The target was subunit PurQ of phosphoribosylformylglycinamidine synthase, from a Marine Group I thaumarchaeote: MKTVIIIFPGSNCDNEMERFLHKFSGVKPILVWHKETTIPDADLYVIPGGFSYGDYLRVGALANLSPIMKEIKRVAKEGQKILGICNGFQILCEAGLLPGTLRINRTQKFICKPVTIYRGYDRYNIPIAHAEGNYYHPHPAKVGIAFTYADDVNGSTNYIAGVANNNVLGMMPHPERAFESYHCSQDGFEVLENFYGRRSEIN

The starting design was a 73-residue minibinder: QRELSEEAKFFYKEAKEFIDDISEHYENVDELKKIKKIIKEAEKGYTGYEEMQEVFKNLYEFVEELMEEKEKR

The predicted pose of the binder on its target:
Amino acid sequence: MKTVIIIFPGSNCDNEMERFLHKFSGVKPILVWHKETTIPDADLYVIPGGFSYGDYLRVGALANLSPIMKEIKRVAKEGQKILGICNGFQILCEAGLLPGTLRINRTQKFICKPVTIYRGYDRYNIPIAHAEGNYYHPHPAKVGIAFTYADDVNGSTNYIAGVANNNVLGMMPHPERAFESYHCSQDGFEVLENFYGRRSEIN
Amino acid sequence: QRELSEEAKFFYKEAKEFIDDISEHYENVDELKKIKKIIKEAEKGYTGYEEMQEVFKNLYEFVEELMEEKEKR
């Protein structure tokens, strides 16, 4: 499986995402800088999070002005799989590829801890690390809910932790931080497998 | 006296570099106007946070300087 990771200035999750996708797919991801105007053909395009300044400046709106976002919108329209994690989820919402918005957490505090999330009857233990993970949509019945928190973590509408729109998935929890034996769980691969439908050897 | 904290200085520096980096692709000021709007909307979320208000003001002024430079070309 060929994967692409989009790299923006100030992102600090690139190494973890690269390792995660390499183990998931068995193939080293292609890194693409946000100022590039073309994107290679791939099976999955990932926008990571971890922008140190991103929670205060709506980095999702700024990131959408980068040249690469025209290509991301094109491959999304062509039906290619797109995944946005944390700030990447915010970017996809600002791009109009996913419904809703991410707001400041109800407590107005940064939250960093493992959380339980659900997808139907499936239960996952995945870490979060954000100050603006409070998902909002005025009409949640119209939203393709992919994941929900088990508890009221950040004030999100209906406890939504992630949403999907056809081939595009956005989520606040970090599956790329839940794949090693020393992580809180190894549930991160199952999260991607449900979205993409493939799994490589895990070790 | 009214110096920004180290955290606010770091935030300003990183945000300014990102804005500067993405602005290099614009041939005209229209996209820079969008960046100014984004800064103003973000600022509204921090009413009463004097230090962050100063950061947003400085970023806004930086974008105005970029716009002036492009209009001279």

The site on the target combined a largely hydrophobic, partly helical stretch from Phe51 to Pro67 with loop residues Phe8 to Gly10, His34 and Lys35. The binder's first helix lay across it, with support from the second and third. Every complex here was modeled, and every binding outcome was predicted from those models rather than measured.

## Candidate 1: I22V

Ile22, in the binder's first helix, packed against target Leu62. With I22V, predicted affinity stayed level with that of the starting design, which remained the working design. Valine leaned on target Leu65 instead, so a smaller branched hydrocarbon apparently served as well on this leucine patch.

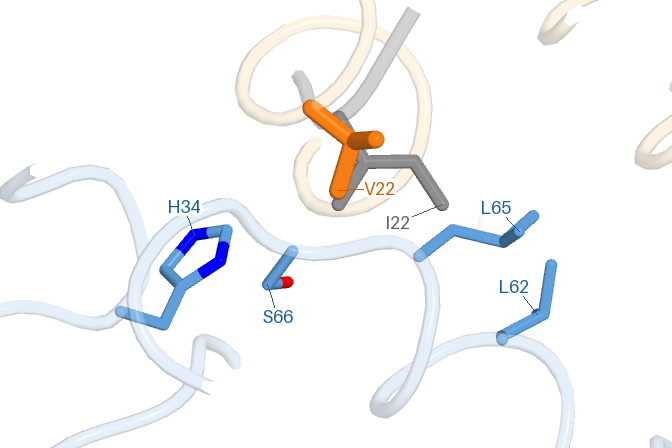
I22V with target His34, Leu62, Leu65 and Ser66; in close-ups the old side chain is gray, the new one orange and the target's residues blue. Dashes in these pictures mark polar contacts in a single prediction; only those that persist from model to model count as bonds in the text.

## Candidate 2: Y26W

The binder's loop residue Tyr26 rested on target Leu65 and hydrogen-bonded to its backbone. Y26W was flagged as probably indistinguishable from the working design in predicted binding, and was not kept. Tryptophan retained the packing without the hydrogen bond, suggesting that the bond was dispensable given a large ring.

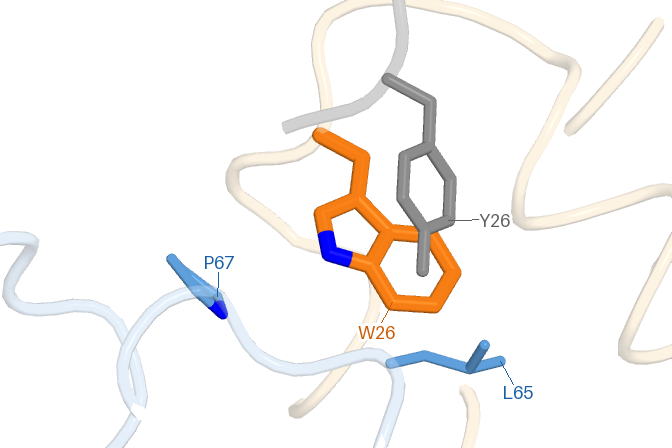
Y26W with target Leu65 and Pro67.

## Candidate 3: K34V

Lys34, in the binder's second helix, only grazed target Leu65. Upon K34V, the complex was predicted to form as readily as before, and lysine stayed. Valine did pack against that leucine, but the contact was probably too peripheral to matter.

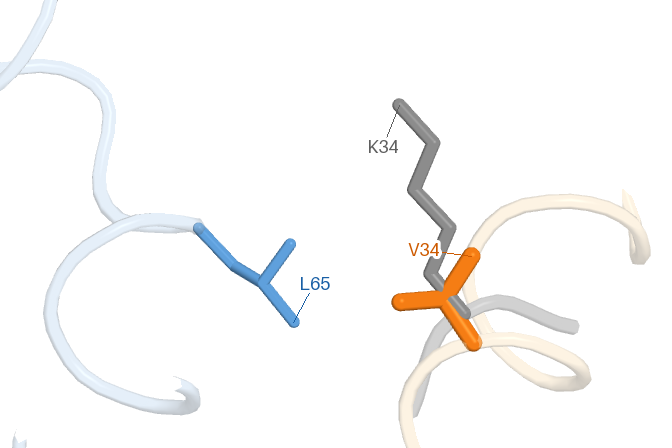
K34V with target Leu65.

## Candidate 4: H25W

His25, late in the binder's first helix, lay against target Pro67. The computed effect of H25W on binding was neutral, and it was set aside. The larger ring reached target Thr37 as well as Pro67, but covering more of this rim seemed to add little.

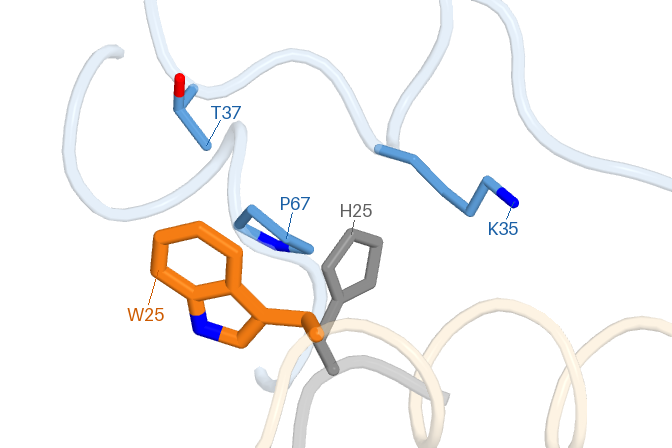
H25W with target Lys35, Thr37 and Pro67.

## Candidate 5: E14G

Glu14, in the binder's first helix, packed against target Tyr53. Predicted affinity was retained with E14G, leaving the working design unchanged. Glycine scarcely brushed target Ser52 and Tyr53, which suggested that the glutamate side chain had contributed little.

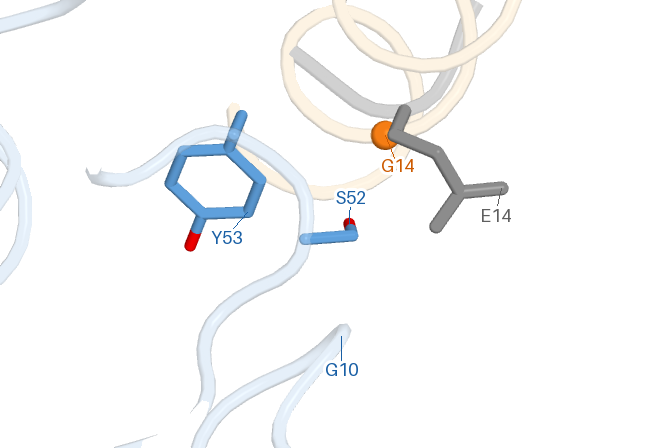
E14G with target Gly10, Ser52 and Tyr53.

## Candidate 6: Y46N

Tyr46, in the loop after the binder's second helix, packed against target Tyr56. Y46N was predicted to bind more loosely than the working design and was dropped. The variant could not be placed reliably on the target. Losing the contact between the rings may have mattered in this background, but no dependable structure supported that inference.

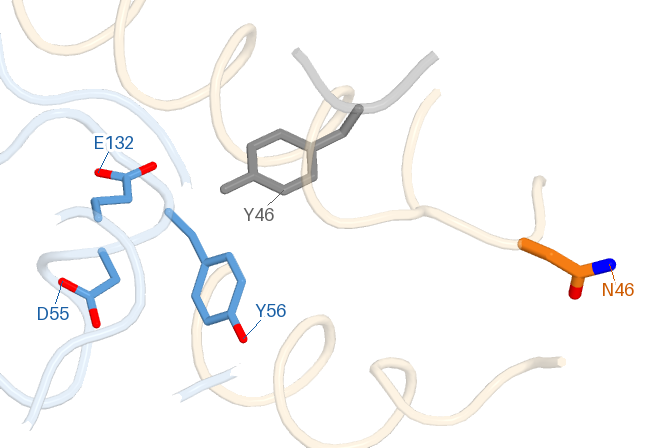
Y46N, with the variant laid onto the earlier design's pose, beside target Asp55, Tyr56 and Glu132.

## Candidate 7: K34L

This mutation returned to binder Lys34 and its glancing contact with target Leu65. Upon K34L, the modeled complex formed about as readily, so lysine again stayed. Leucine made no lasting contact with the target. Together with valine, it suggested that this position gained nothing from being hydrophobic.

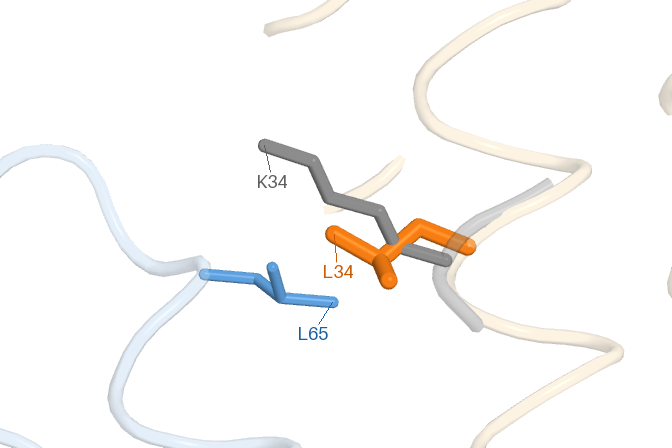
K34L with target Leu65.

## Candidate 8: E50P

Glu50, early in the binder's third helix, had no consistent contact with the target. The predicted effect of E50P on binding was favorable, and this candidate became the working design. Proline also stayed clear of the target, so contacts did not explain the gain. Proline often suits a helix's first turn, and it may have steadied this one and the preceding loop.

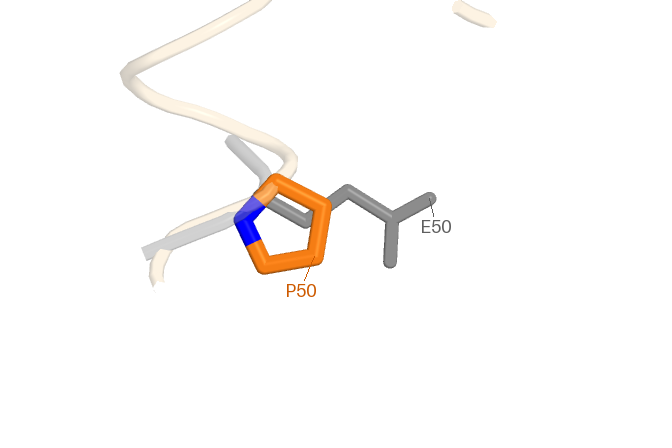
E50P, with the old binder laid onto the new pose and no target residue near enough to be drawn.

## Candidate 9: I22S/H25Y

In the working design, binder Ile22 touched target Leu62 and Leu65, while binder His25 lay on target Pro67. Predicted affinity diminished with I22S/H25Y, and the pair was discarded. Its placement on the target was uncertain. Since valine at 22 and tryptophan at 25 had been tolerated, a small polar serine facing the leucines was the likelier cause, though neither mutation was tested alone.

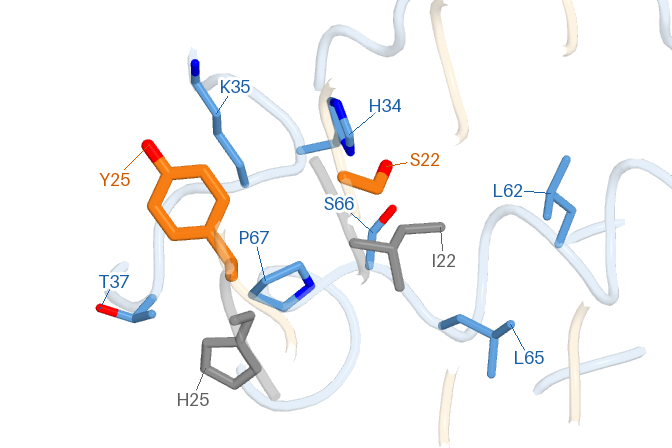
I22S/H25Y with target His34, Lys35, Thr37, Leu62, Leu65, Ser66 and Pro67.

## Candidate 10: F18Y

Phe18, in the binder's first helix, sat in a pocket lined by target Phe8, Pro9, His34, Tyr53, Leu62 and Ala63. F18Y was flagged as probably looser in predicted binding and was not adopted. No trustworthy arrangement of the complex emerged. The hydroxyl at the ring's tip may have been pushed into nonpolar surroundings without a well-placed partner.

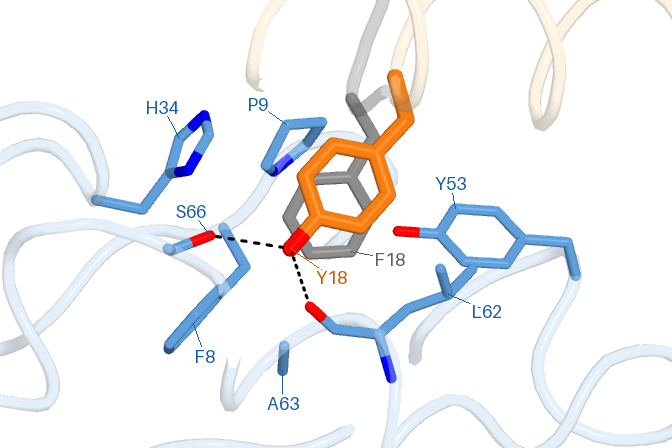
F18Y with target Phe8, Pro9, His34, Tyr53, Leu62, Ala63 and Ser66.

## Candidate 11: F18Y/I35V

Binder Phe18 occupied that same pocket, and Ile35, in the second helix, packed against target Leu62 and Leu65. Upon F18Y/I35V, the complex was predicted to form less readily, and the working design stood. The binding geometry was again unresolved. F18Y alone had been unfavorable, so the effect of shortening Ile35 could not be judged.

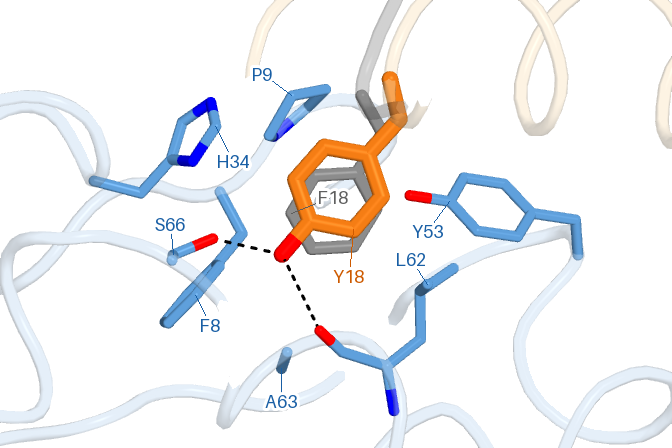
F18Y, from the pair F18Y/I35V, with target Phe8, Pro9, His34, Tyr53, Leu62, Ala63 and Ser66.

## Candidate 12: E7K/Y26R

Glu7, in the binder's first helix, just reached target Tyr56, and binder Tyr26 hydrogen-bonded to the backbone of target Leu65. The computed effect of E7K/Y26R on binding was detrimental, and both were left behind. The model offered no reliable placement. Y26W had lost the hydrogen bond harmlessly, so losing the ring or adding positive charge seemed more plausible causes, but the mutations could not be separated.

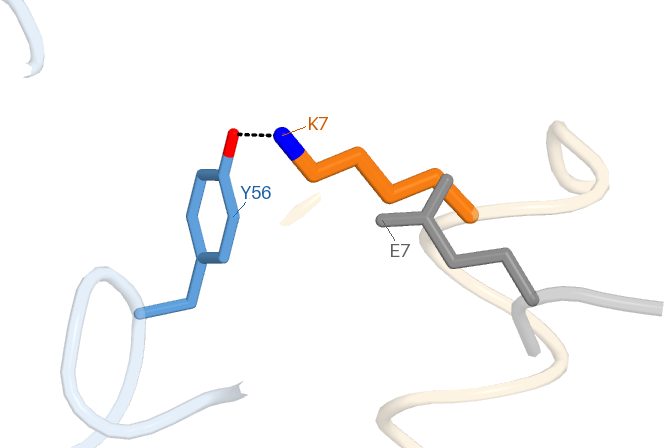
E7K, from the pair E7K/Y26R, with target Tyr56.

## Candidate 13: F18W

Binder Phe18 still lay among target Phe8, Pro9, His34, Tyr53, Leu62 and Ala63. Predicted affinity improved greatly with F18W, which joined E50P in the working design. Tryptophan kept those contacts, added target Phe51 and Val59, and showed hydrogen bonds to target His34 and Ser66. Elsewhere, binder Glu7 settled against target Tyr56, and binder Phe10 against target Tyr53. The broader indole probably filled the pocket better, while its NH, positioned differently from tyrosine's hydroxyl, could reach the polar edge.

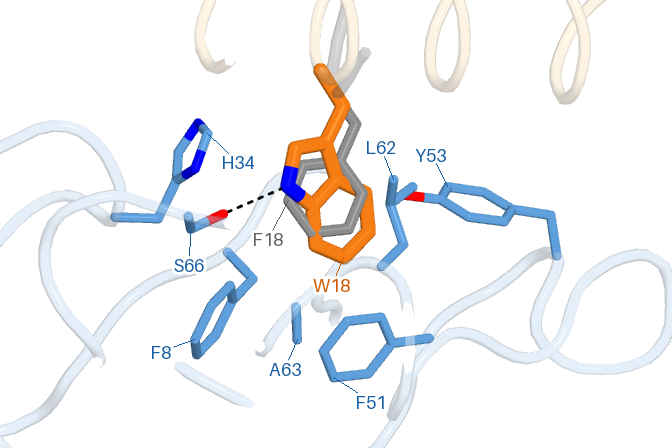
F18W with target Phe8, His34, Phe51, Tyr53, Leu62, Ala63 and Ser66.

## Candidate 14: Y46N

Binder Tyr46 now packed against target Tyr56 and hydrogen-bonded to the backbone of target Asp55. In this background, Y46N was predicted to bind more tightly than the working design, and it was carried forward. Asparagine still touched Tyr56 and hydrogen-bonded to that residue's backbone instead, while binder Phe10 lost its packing on target Tyr53. The same mutation had been unfavorable before E50P and F18W. Perhaps the short amide helped only once the binder was well anchored or its loop steadied.

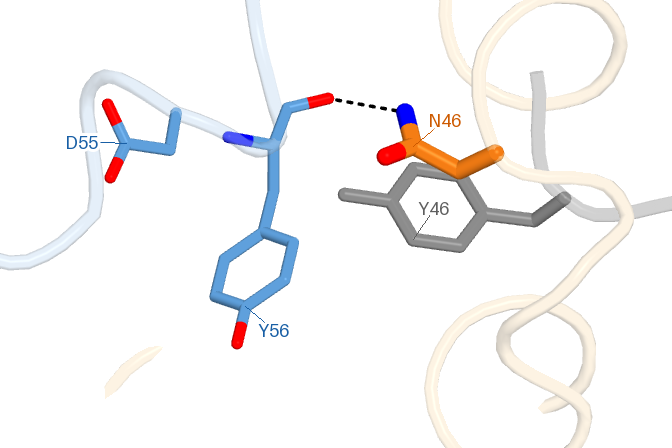
Y46N with target Asp55 and Tyr56.

## Candidate 15: H25L/N46F

Binder His25 rested on target Pro67, and binder Asn46 both packed against target Tyr56 and bonded to its backbone. Upon H25L/N46F, the complex was predicted to form far less readily, and the pair was rejected. Both new side chains kept the packing, but phenylalanine could not supply the hydrogen bond. Binder Glu14, Asp21 and Ile38 also lost packing on target Gly10, His34 and Leu57, respectively. Tyrosine and asparagine at 46 could each bond to the target's backbone, making N46F a reasonable suspect, although H25L may have contributed.

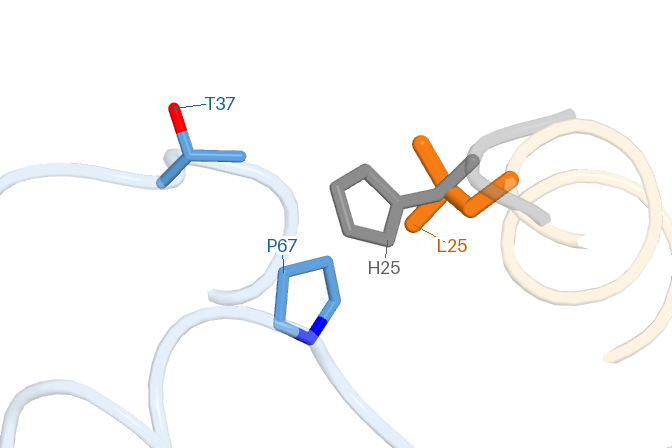
H25L, from the pair H25L/N46F, with target Thr37 and Pro67.

## Candidate 16: F10L

Phe10, in the binder's first helix, now only skimmed target Ser52. The predicted effect of F10L on binding was neutral, and phenylalanine stayed. Leucine held no regular contact, and binder Glu14 lost a hydrogen bond to the backbone of target Gly10. Neither interaction appeared to carry much weight.

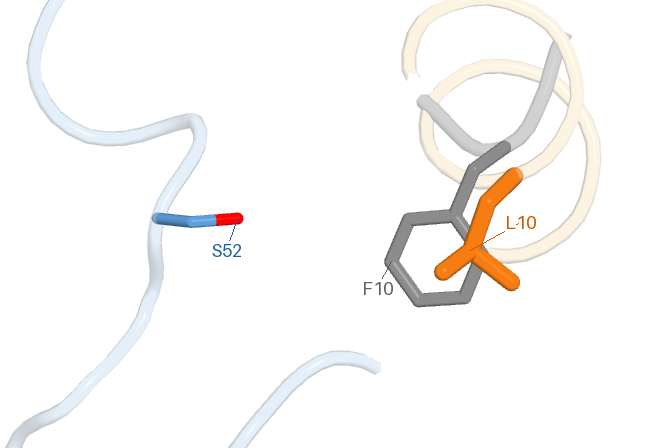
F10L with target Ser52.

## Candidate 17: E14T/A15I

Binder Glu14 packed against target Gly10 and Tyr53 and bonded to the Gly10 backbone, while its neighbor Ala15 had no stable target contact. Predicted affinity improved with E14T/A15I, which became the working design. Threonine packed against target Pro9, and isoleucine reached target Leu62. These branched side chains plausibly extended the nonpolar packing around binder Trp18, but neither could be credited alone.

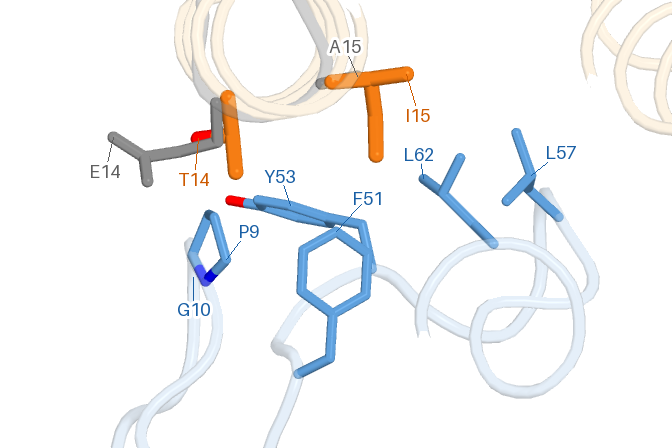
E14T/A15I with target Pro9, Gly10, Phe51, Tyr53, Leu57 and Leu62.

## The resulting design

The best design carried E14T/A15I/F18W/Y46N/E50P and was predicted to bind far better than the start, with a confidently modeled interface: QRELSEEAKFFYKTIKEWIDDISEHYENVDELKKIKKIIKEAEKGNTGYPEMQEVFKNLYEFVEELMEEKEKR

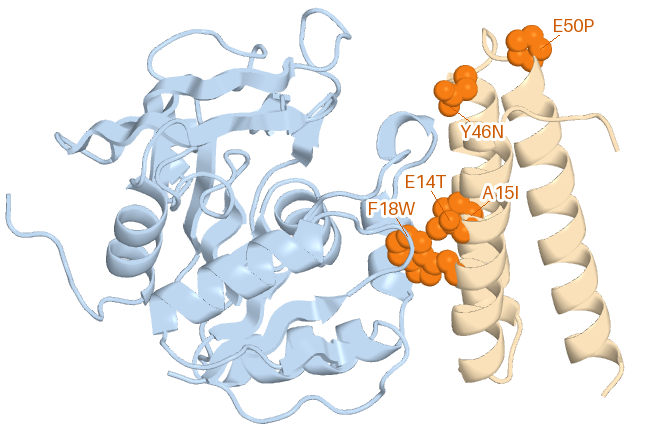
The whole final complex, with the target pale blue, the binder pale orange and the side chains that differ from the start as orange spheres.

Above all, the predictions favored tryptophan at binder position 18, filling the pocket of target Phe8, Pro9, His34, Phe51, Leu62 and Ala63 and hydrogen-bonding to Ser66. Thr14 and Ile15 were favored together beside it. Hydrophobic side chains at binder positions 22 and 35 covered target Leu62 and Leu65, while binder Phe11, Ile38, Ala42, Met52 and Phe56 lined the patch around target Tyr56 and Leu57. The final model also held salt bridges from binder Asp21 to target Lys35 and from binder Glu41 to target Arg58. Those bridges and the lining residues were never mutated, so their importance remained untested.

The predictions also favored proline at binder position 50, away from the target, and asparagine at 46, bonded to the backbone of target Tyr56, though only with Trp18 and Pro50 present. The single substitutions tried at binder positions 10, 25, 26 and 34 made little difference. The models argued against tyrosine at 18 and against the pairs I22S/H25Y, E7K/Y26R and, most strongly, H25L/N46F. Overall, they favored a well-filled central pocket, nonpolar cover for the target's leucines and a polar side chain that could reach the target's backbone from the binder's loop.